The binder covers a largely helical face of a helix-turn-helix transcriptional regulator from Clostridioides, where aliphatic and aromatic side chains lie among charged and polar ones. It is a 64-residue minibinder with three helices. All structures and effects on binding here are computed, and none has been tested experimentally.

Target, possibly one domain of the protein: MSVLNKRLKMLRIEKGLTQEQVAKDLGTTKVSIGRYENGAREPKSEMLEAISNYYNVSIDYLFGKTDLKNNLFSKDNDTFLDLAQQFDAKDDVKKLMLRIYSLEEDDRIAIEKMIENAYFKKISKEEN

Starting binder: SKEKLIKKIKKALSKLQKKVNKQSDDIIDKLYVLFLAFKFERMKNNGGSEKEFKKLLKRVKKAL

Each mutant is made from the incumbent, the best design so far, and compared with it.

## Leu16

The binder's Leu16, in helix 1, grazes target Tyr119. Is L16Y deleterious to binding? Yes, it is predicted to be. The tyrosine packs against Tyr119, but binder Phe38 loses target Asp76 and Thr79, so the larger ring may disturb the fit elsewhere.

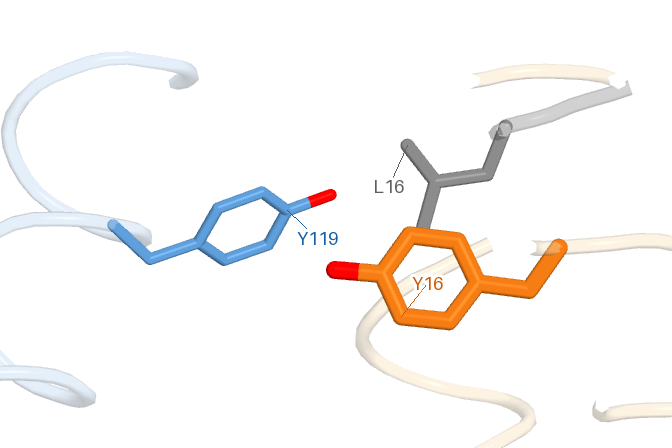
L16Y beside target Tyr119, with the old side chain gray, the new one orange and target residues blue. Each close-up shows one of several predicted models, with close polar atoms joined by dashes; the discussion ignores those that don't recur across predictions.

## Lys18

Binder Lys18, in helix 1, has no lasting target contact. Is it correct to say that K18R outperforms the incumbent? Incorrect; predicted performance is on par. Arginine keeps the positive charge and also stays clear of the target.

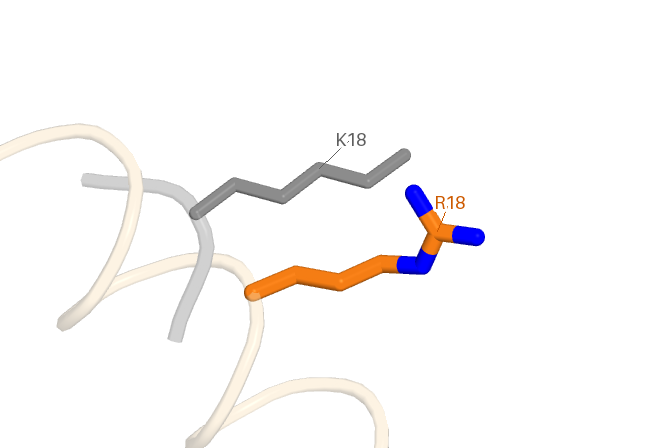
K18R, with no target residue near enough to draw.

## Asn21, Ser24 and Ile27

Binder Asn21 brushes target Phe87, Ser24 in the loop brushes Lys122, and Ile27 in helix 2 rests on Val93. True or false: the N21W, S24A, I27L mutant binds less tightly. True, according to the model. The tryptophan packs on target Phe87 and Ala89 and hydrogen-bonds to the backbone of Phe87 and Asp88, the leucine adds Leu96, and the alanine has no steady partner. These added contacts leave the decline unexplained.

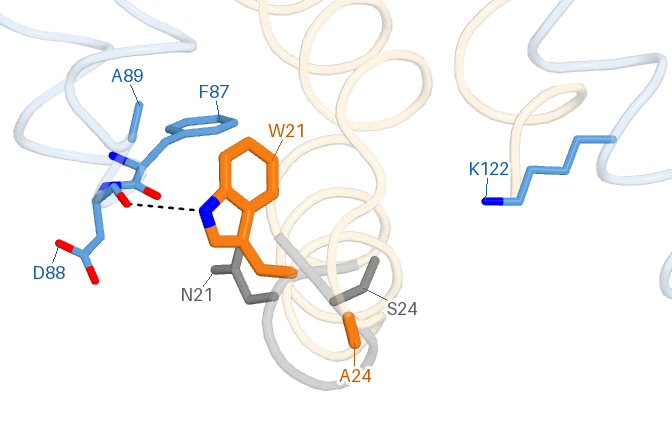
N21W and S24A with target Phe87, Asp88, Ala89 and Lys122.

## Asp29

Binder Asp29, in helix 2, lies against target Tyr119 and forms a salt bridge with Lys122. How would affinity compare with D29A alone? Predicted affinity is roughly unchanged. Alanine keeps the Tyr119 contact, and the lost bridge may be dispensable because binder Asp26 also pairs with Lys122.

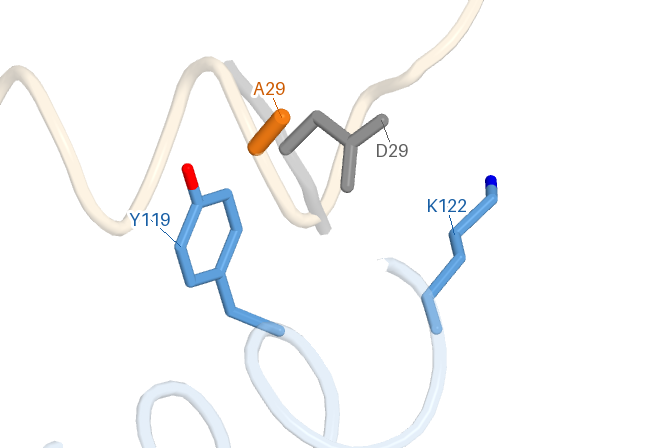
D29A with target Tyr119 and Lys122.

## Glu41

Binder Glu41, in helix 2, packs against target Thr79 and Leu83. Would E41D strengthen the grip? Yes, it is predicted to, and this mutant becomes the incumbent. Aspartate hydrogen-bonds to target Thr79 and to the backbone of Thr79 and Phe80, while binder Gln17 and Val20 gain packing nearby. The shorter side chain probably positions its carboxylate to accept bonds from backbone amides near the start of a target helix, outweighing the like charge of target Asp78.

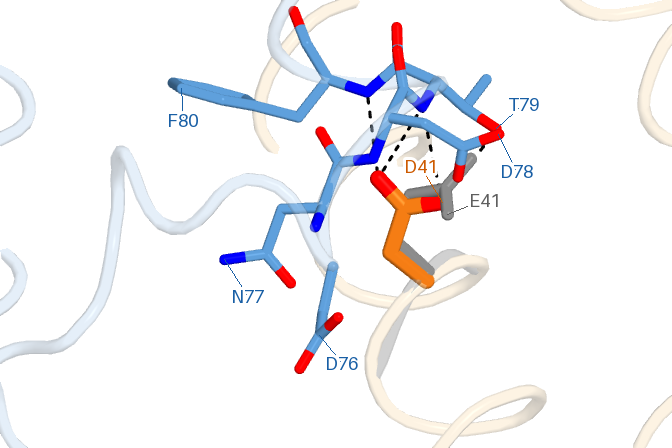
E41D with target Asp76 through Phe80, the old binder laid onto the new pose.

## Lys39

Binder Lys39, in helix 2, has no steady target partner. Should K39D bind worse than the new incumbent? No, the prediction is about the same. Aspartate finds no partner either, which may explain why reversing the charge matters little. The incumbent stays.

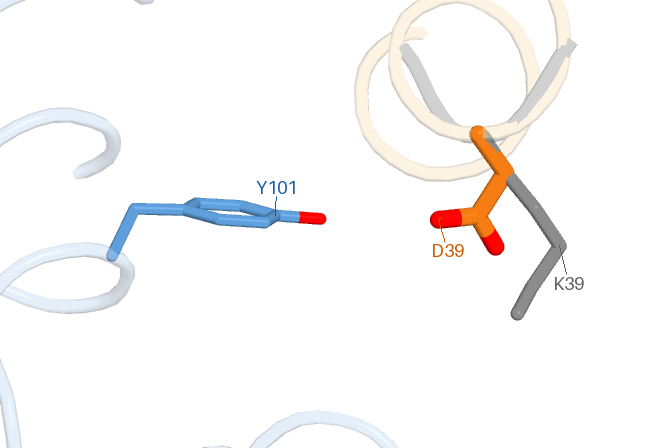
K39D near target Tyr101.

## Ala63

Binder Ala63, in helix 3, nestles against target Tyr119 and Phe120, and its backbone hydrogen-bonds to Tyr119. Is A63L deleterious? Yes, severely so in the model. Leucine touches both rings, but the hydrogen bond disappears and binder Lys62 leaves Phe120. Extra bulk probably holds the backbone away.

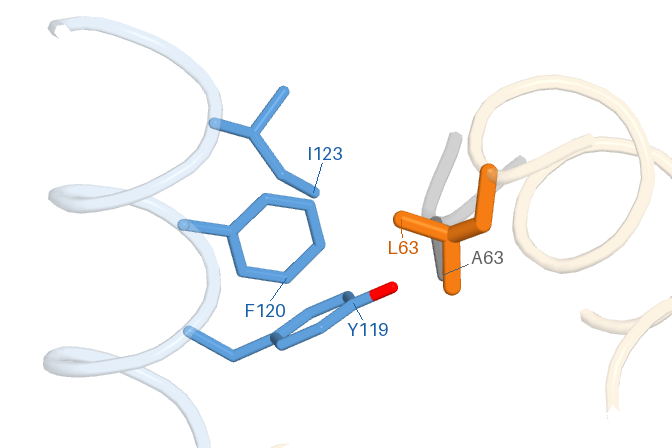
A63L with target Tyr119, Phe120 and Ile123.

## Ala37

Binder Ala37, in helix 2, sits against target Thr79 and Phe80. Does A37S outperform the incumbent? No, they are predicted to be level. Serine keeps both contacts, presumably because it is nearly as small.

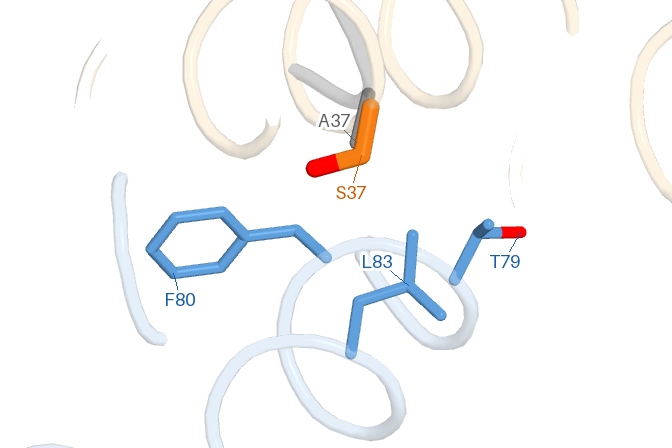
A37S with target Thr79, Phe80 and Leu83.

## Ile27, Leu34 and Lys44

Along binder helix 2, Ile27 touches target Val93 and Leu96, while Leu34 fits among Phe80, Leu83, Ala84, Phe87 and Met97. Binder Lys44 forms a salt bridge with target Asp78 and a hydrogen bond with Thr79. True or false: I27V, L34I and K44N together loosen binding. True, and the predicted loss is large. Valine and asparagine, both shorter, lose their contacts, and the new isoleucine misses Leu83. Any of these could contribute.

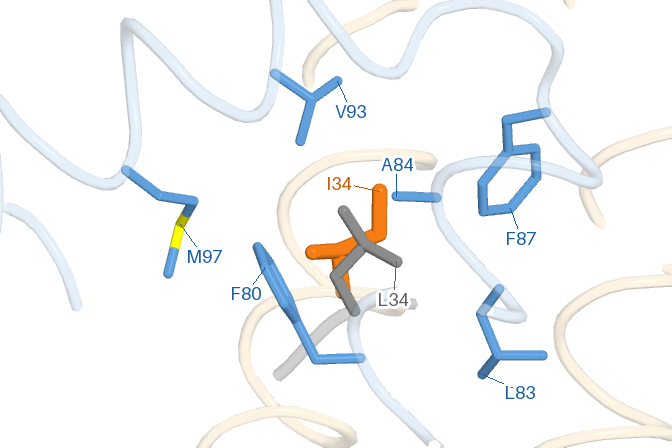
L34I with target Phe80, Leu83, Ala84, Phe87, Val93 and Met97.

## Lys18, Ala37 and Arg42

Binder Lys18 is clear of the target, Ala37 meets target Thr79 and Phe80, and Arg42 in helix 2 skims Asn56. Imagine combining K18F, A37T and R42W: how would affinity compare? It is predicted to be far lower. The binder shifts, with threonine trading target Thr79 for Leu83, tryptophan grazing Leu68 and phenylalanine finding no partner. Crowding at position 37 is plausible, but the mutations cannot be separated.

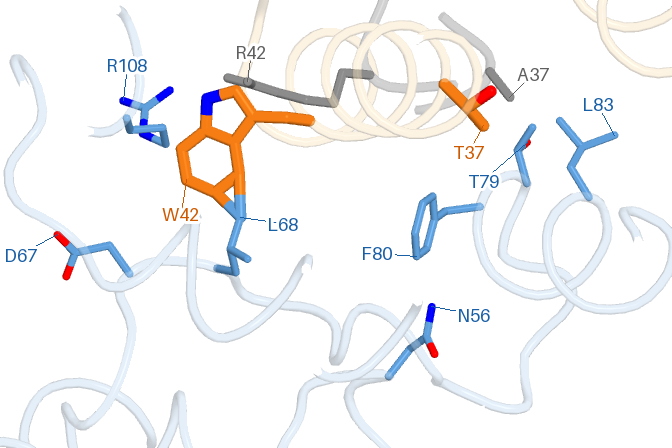
A37T and R42W with target residues including Asn56, Leu68, Thr79, Phe80 and Leu83.

## Ser14, Asn45 and Asn46

Binder Ser14, in helix 1, brushes target Leu83. In helix 2, Asn45 hydrogen-bonds to the backbone of target Asp76, and Asn46 grazes Asn53. Would S14A, N45L and N46R tighten the grip? No, modeled binding stays roughly where it was. Alanine still brushes Leu83 and arginine has no steady contact. Leucine packs on target Asn53 and Asp76, perhaps offsetting the lost hydrogen bond.

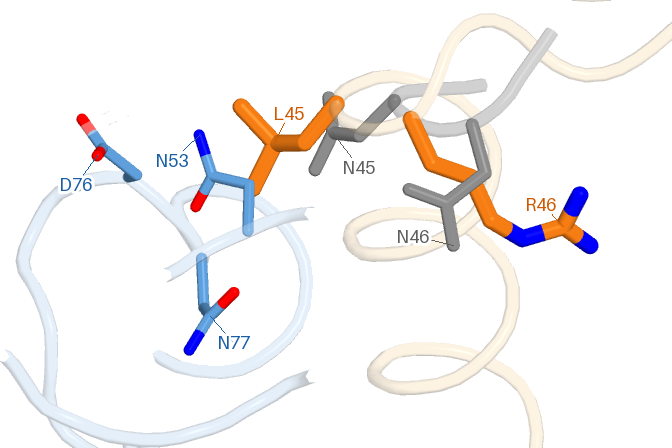
N45L and N46R with target Asn53, Asp76 and Asn77.

## Leu13, Asp26 and Arg42

Binder Leu13, in helix 1, lightly touches target Thr79 and Leu83, the loop's Asp26 pairs with Lys122, and Arg42 skims Asn56. Should the L13I, D26E, R42Y mutant bind worse? Yes, it is expected to be far worse. The model cannot place this binder reliably, so neither its contacts nor the cause can be identified.

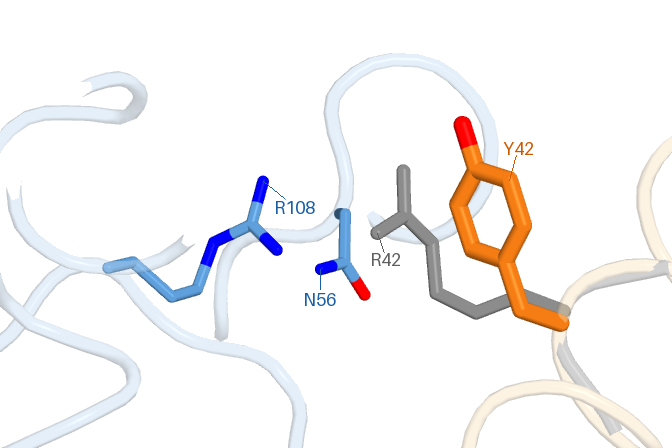
R42Y with target Asn56 and Arg108, the mutant laid onto the earlier design's pose.

## Ala37 again

Is A37R, replacing the binder's methyl group against target Thr79 and Phe80, deleterious? Yes, the predicted penalty is large. Arginine gives up both partners to reach target Leu83 and hydrogen-bond with Gln86, while binder Gln17 loses those same residues. Given the serine and threonine mutants, this site appears to have room only for a very small side chain.

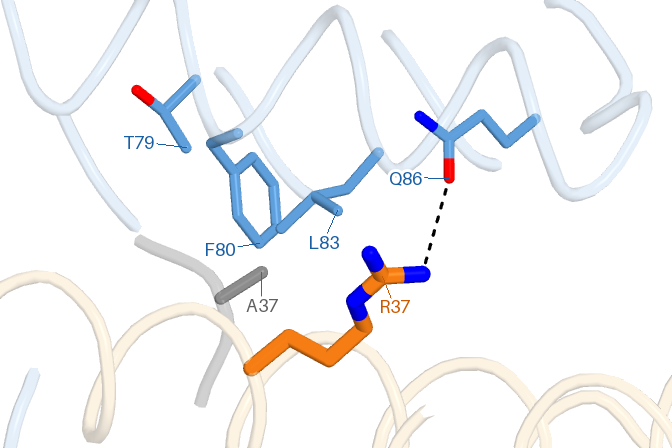
A37R with target Thr79, Phe80, Leu83 and Gln86.

## Ala63 again

Binder Ala63 contacts target Tyr119 and Phe120 and makes the backbone hydrogen bond to Tyr119. Is it correct that A63R outperforms the incumbent? Incorrect; it is predicted to underperform. Arginine still packs on Tyr119 but loses Phe120 and the bond. As with leucine, size is the likely problem.

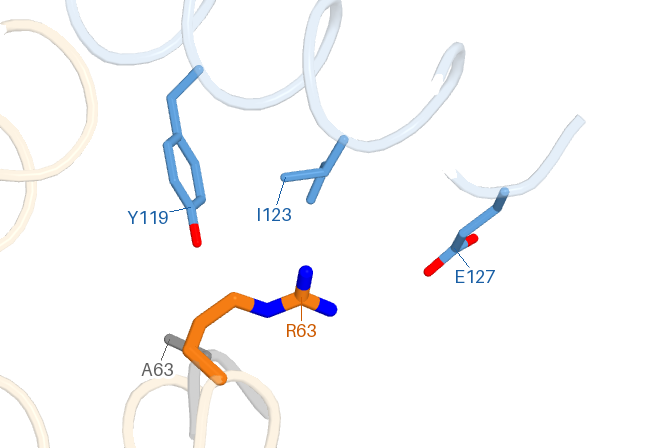
A63R with target Tyr119, Ile123 and Glu127, the old binder laid onto the new pose.

## Phe35, Asn46 and Ala63

Binder Phe35, in helix 2, leans on target Glu112, Asn46 grazes Asn53, and Ala63 meets Tyr119 and Phe120. True or false: the F35L, N46Q, A63F mutant binds less tightly. True, by a wide computed margin. Leucine adds target Ile115 and glutamine has no steady partner. The new phenylalanine loses Phe120 and the backbone bond, and binder Tyr32 loses Phe120 and its hydrogen bond to target Glu116. Earlier results at position 63 make A63F a suspect, though it is not isolated here.

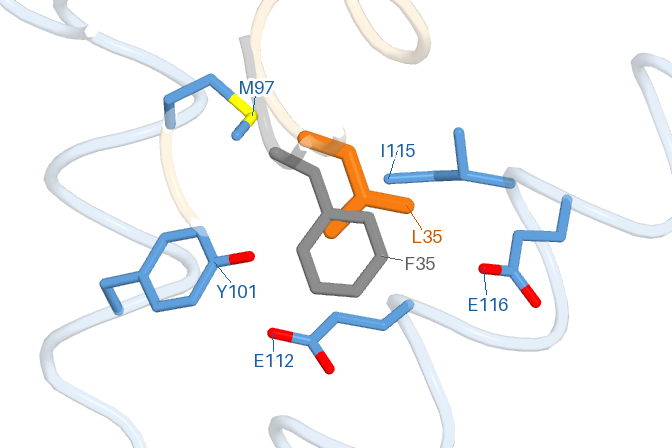
F35L with target Met97, Tyr101, Glu112, Ile115 and Glu116.

## Leu34

Binder Leu34 fills the hollow lined by target Phe80, Leu83, Ala84, Phe87 and Met97. How would affinity compare with L34I alone? Predicted affinity is far lower. Isoleucine misses Leu83 and Ala84, and binder Ala37 slips off target Thr79 and Phe80. The isomers are equally hydrophobic, so branching nearer the backbone probably spoils the fit. This mutation could by itself account for the earlier decline of the mutant containing it.

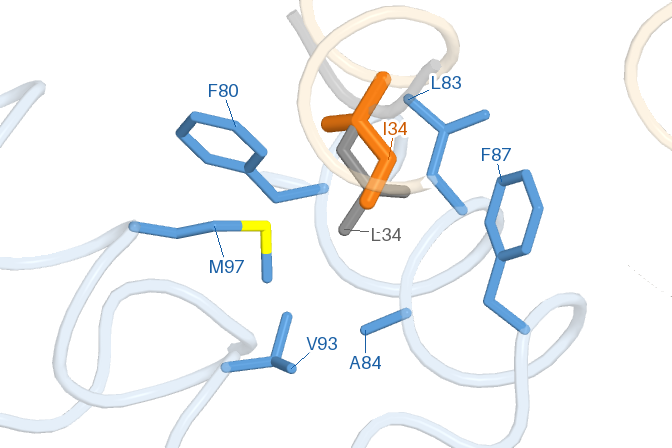
L34I alone with target Phe80, Leu83, Ala84, Phe87, Val93 and Met97.

## Lys30, Leu31 and Asn45

In binder helix 2, Lys30 lies on target Phe87, Leu31 touches Leu96, Met97 and Ile115, and Asn45 bonds to the Asp76 backbone. Would K30I, L31I and N45V strengthen the grip? No, the prediction hardly moves. Both isoleucines keep the old partners, while valine merely brushes Asp76. Position 31 seems more forgiving of shape than 34, and the Asn45 bond again looks dispensable.

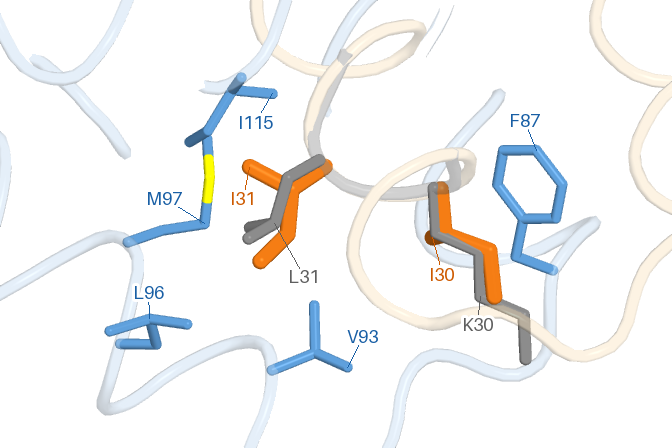
K30I and L31I with target Phe87, Val93, Leu96, Met97 and Ile115.

## Phe38

Binder Phe38, in helix 2, packs against target Leu72, Asn77, Phe80 and Tyr101. Should F38H bind worse? No, it is expected to bind about equally. Histidine retains Leu72 and Tyr101, suggesting that a smaller, more polar ring suffices.

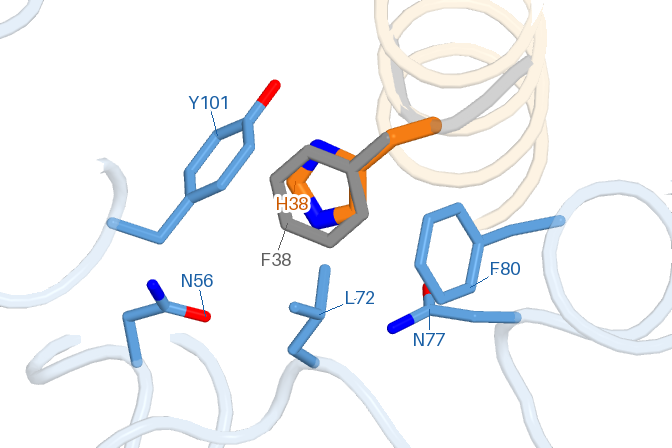
F38H with target Asn56, Leu72, Asn77, Phe80 and Tyr101.

## Gln23, Phe35 and Lys54

Binder Phe35 rests on target Glu112, while Gln23 in helix 1 and Lys54 in helix 3 have no lasting target contact. Is combining Q23E, F35I and K54E deleterious? No, it is predicted to be advantageous, and the mutant becomes the incumbent. Isoleucine keeps Glu112 and adds target Met97 and Ile115, while neither glutamate engages the target. Better hydrophobic packing is a plausible reason, but the change in overall charge may also contribute.

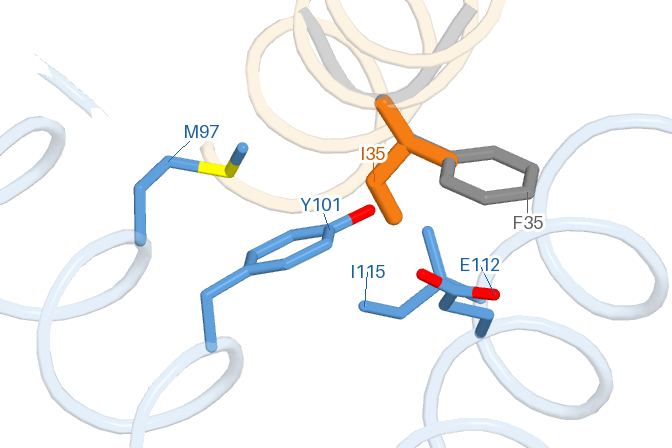
F35I with target Met97, Tyr101, Glu112 and Ile115.

## What the target favors

The best design carries Q23E, F35I, E41D and K54E. Its interface is modeled with confidence, and it is predicted to bind far better than the starting binder.

Final binder: SKEKLIKKIKKALSKLQKKVNKESDDIIDKLYVLILAFKFDRMKNNGGSEKEFEKLLKRVKKAL

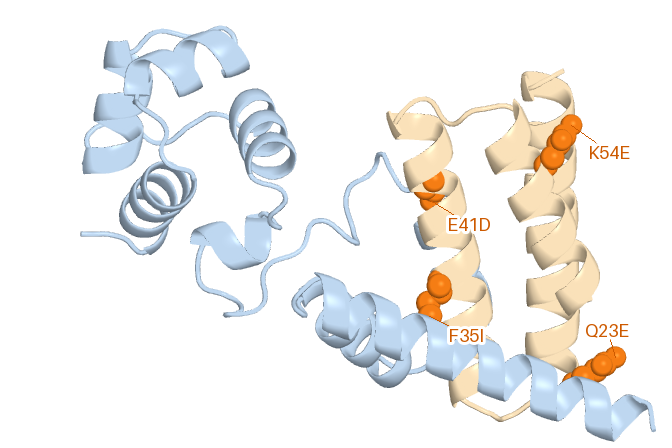
The final complex, with the target pale blue, the binder pale orange and side chains that differ from the start as orange spheres.

The predictions favor a hydrophobic stripe along binder helix 2. Position 34 wants leucine, against target Phe80, Leu83, Ala84, Phe87 and Met97. Beside it, position 31 appears to accept leucine or isoleucine, and 38 takes phenylalanine or histidine. Isoleucine at 35 reaches target Met97 and Ile115, though its benefit is seen only alongside other mutations. Binder Ile27 and Tyr32 extend the stripe, but neither is tested alone.

Among polar contacts, the best-supported choice is aspartate at binder position 41, bonding to the backbone of target Thr79 and Phe80. The binder's Asp29 salt bridge and Asn45 hydrogen bond appear optional, while the separate value of Asp26 and Lys44 remains unresolved.

Close approaches favor small binder residues: alanine or serine at 37, and alanine at 63, where the backbone bonds to target Tyr119. The predictions argue against bulk at either site, isoleucine at 34 and tyrosine at 16, even when the replacement makes new contacts of its own.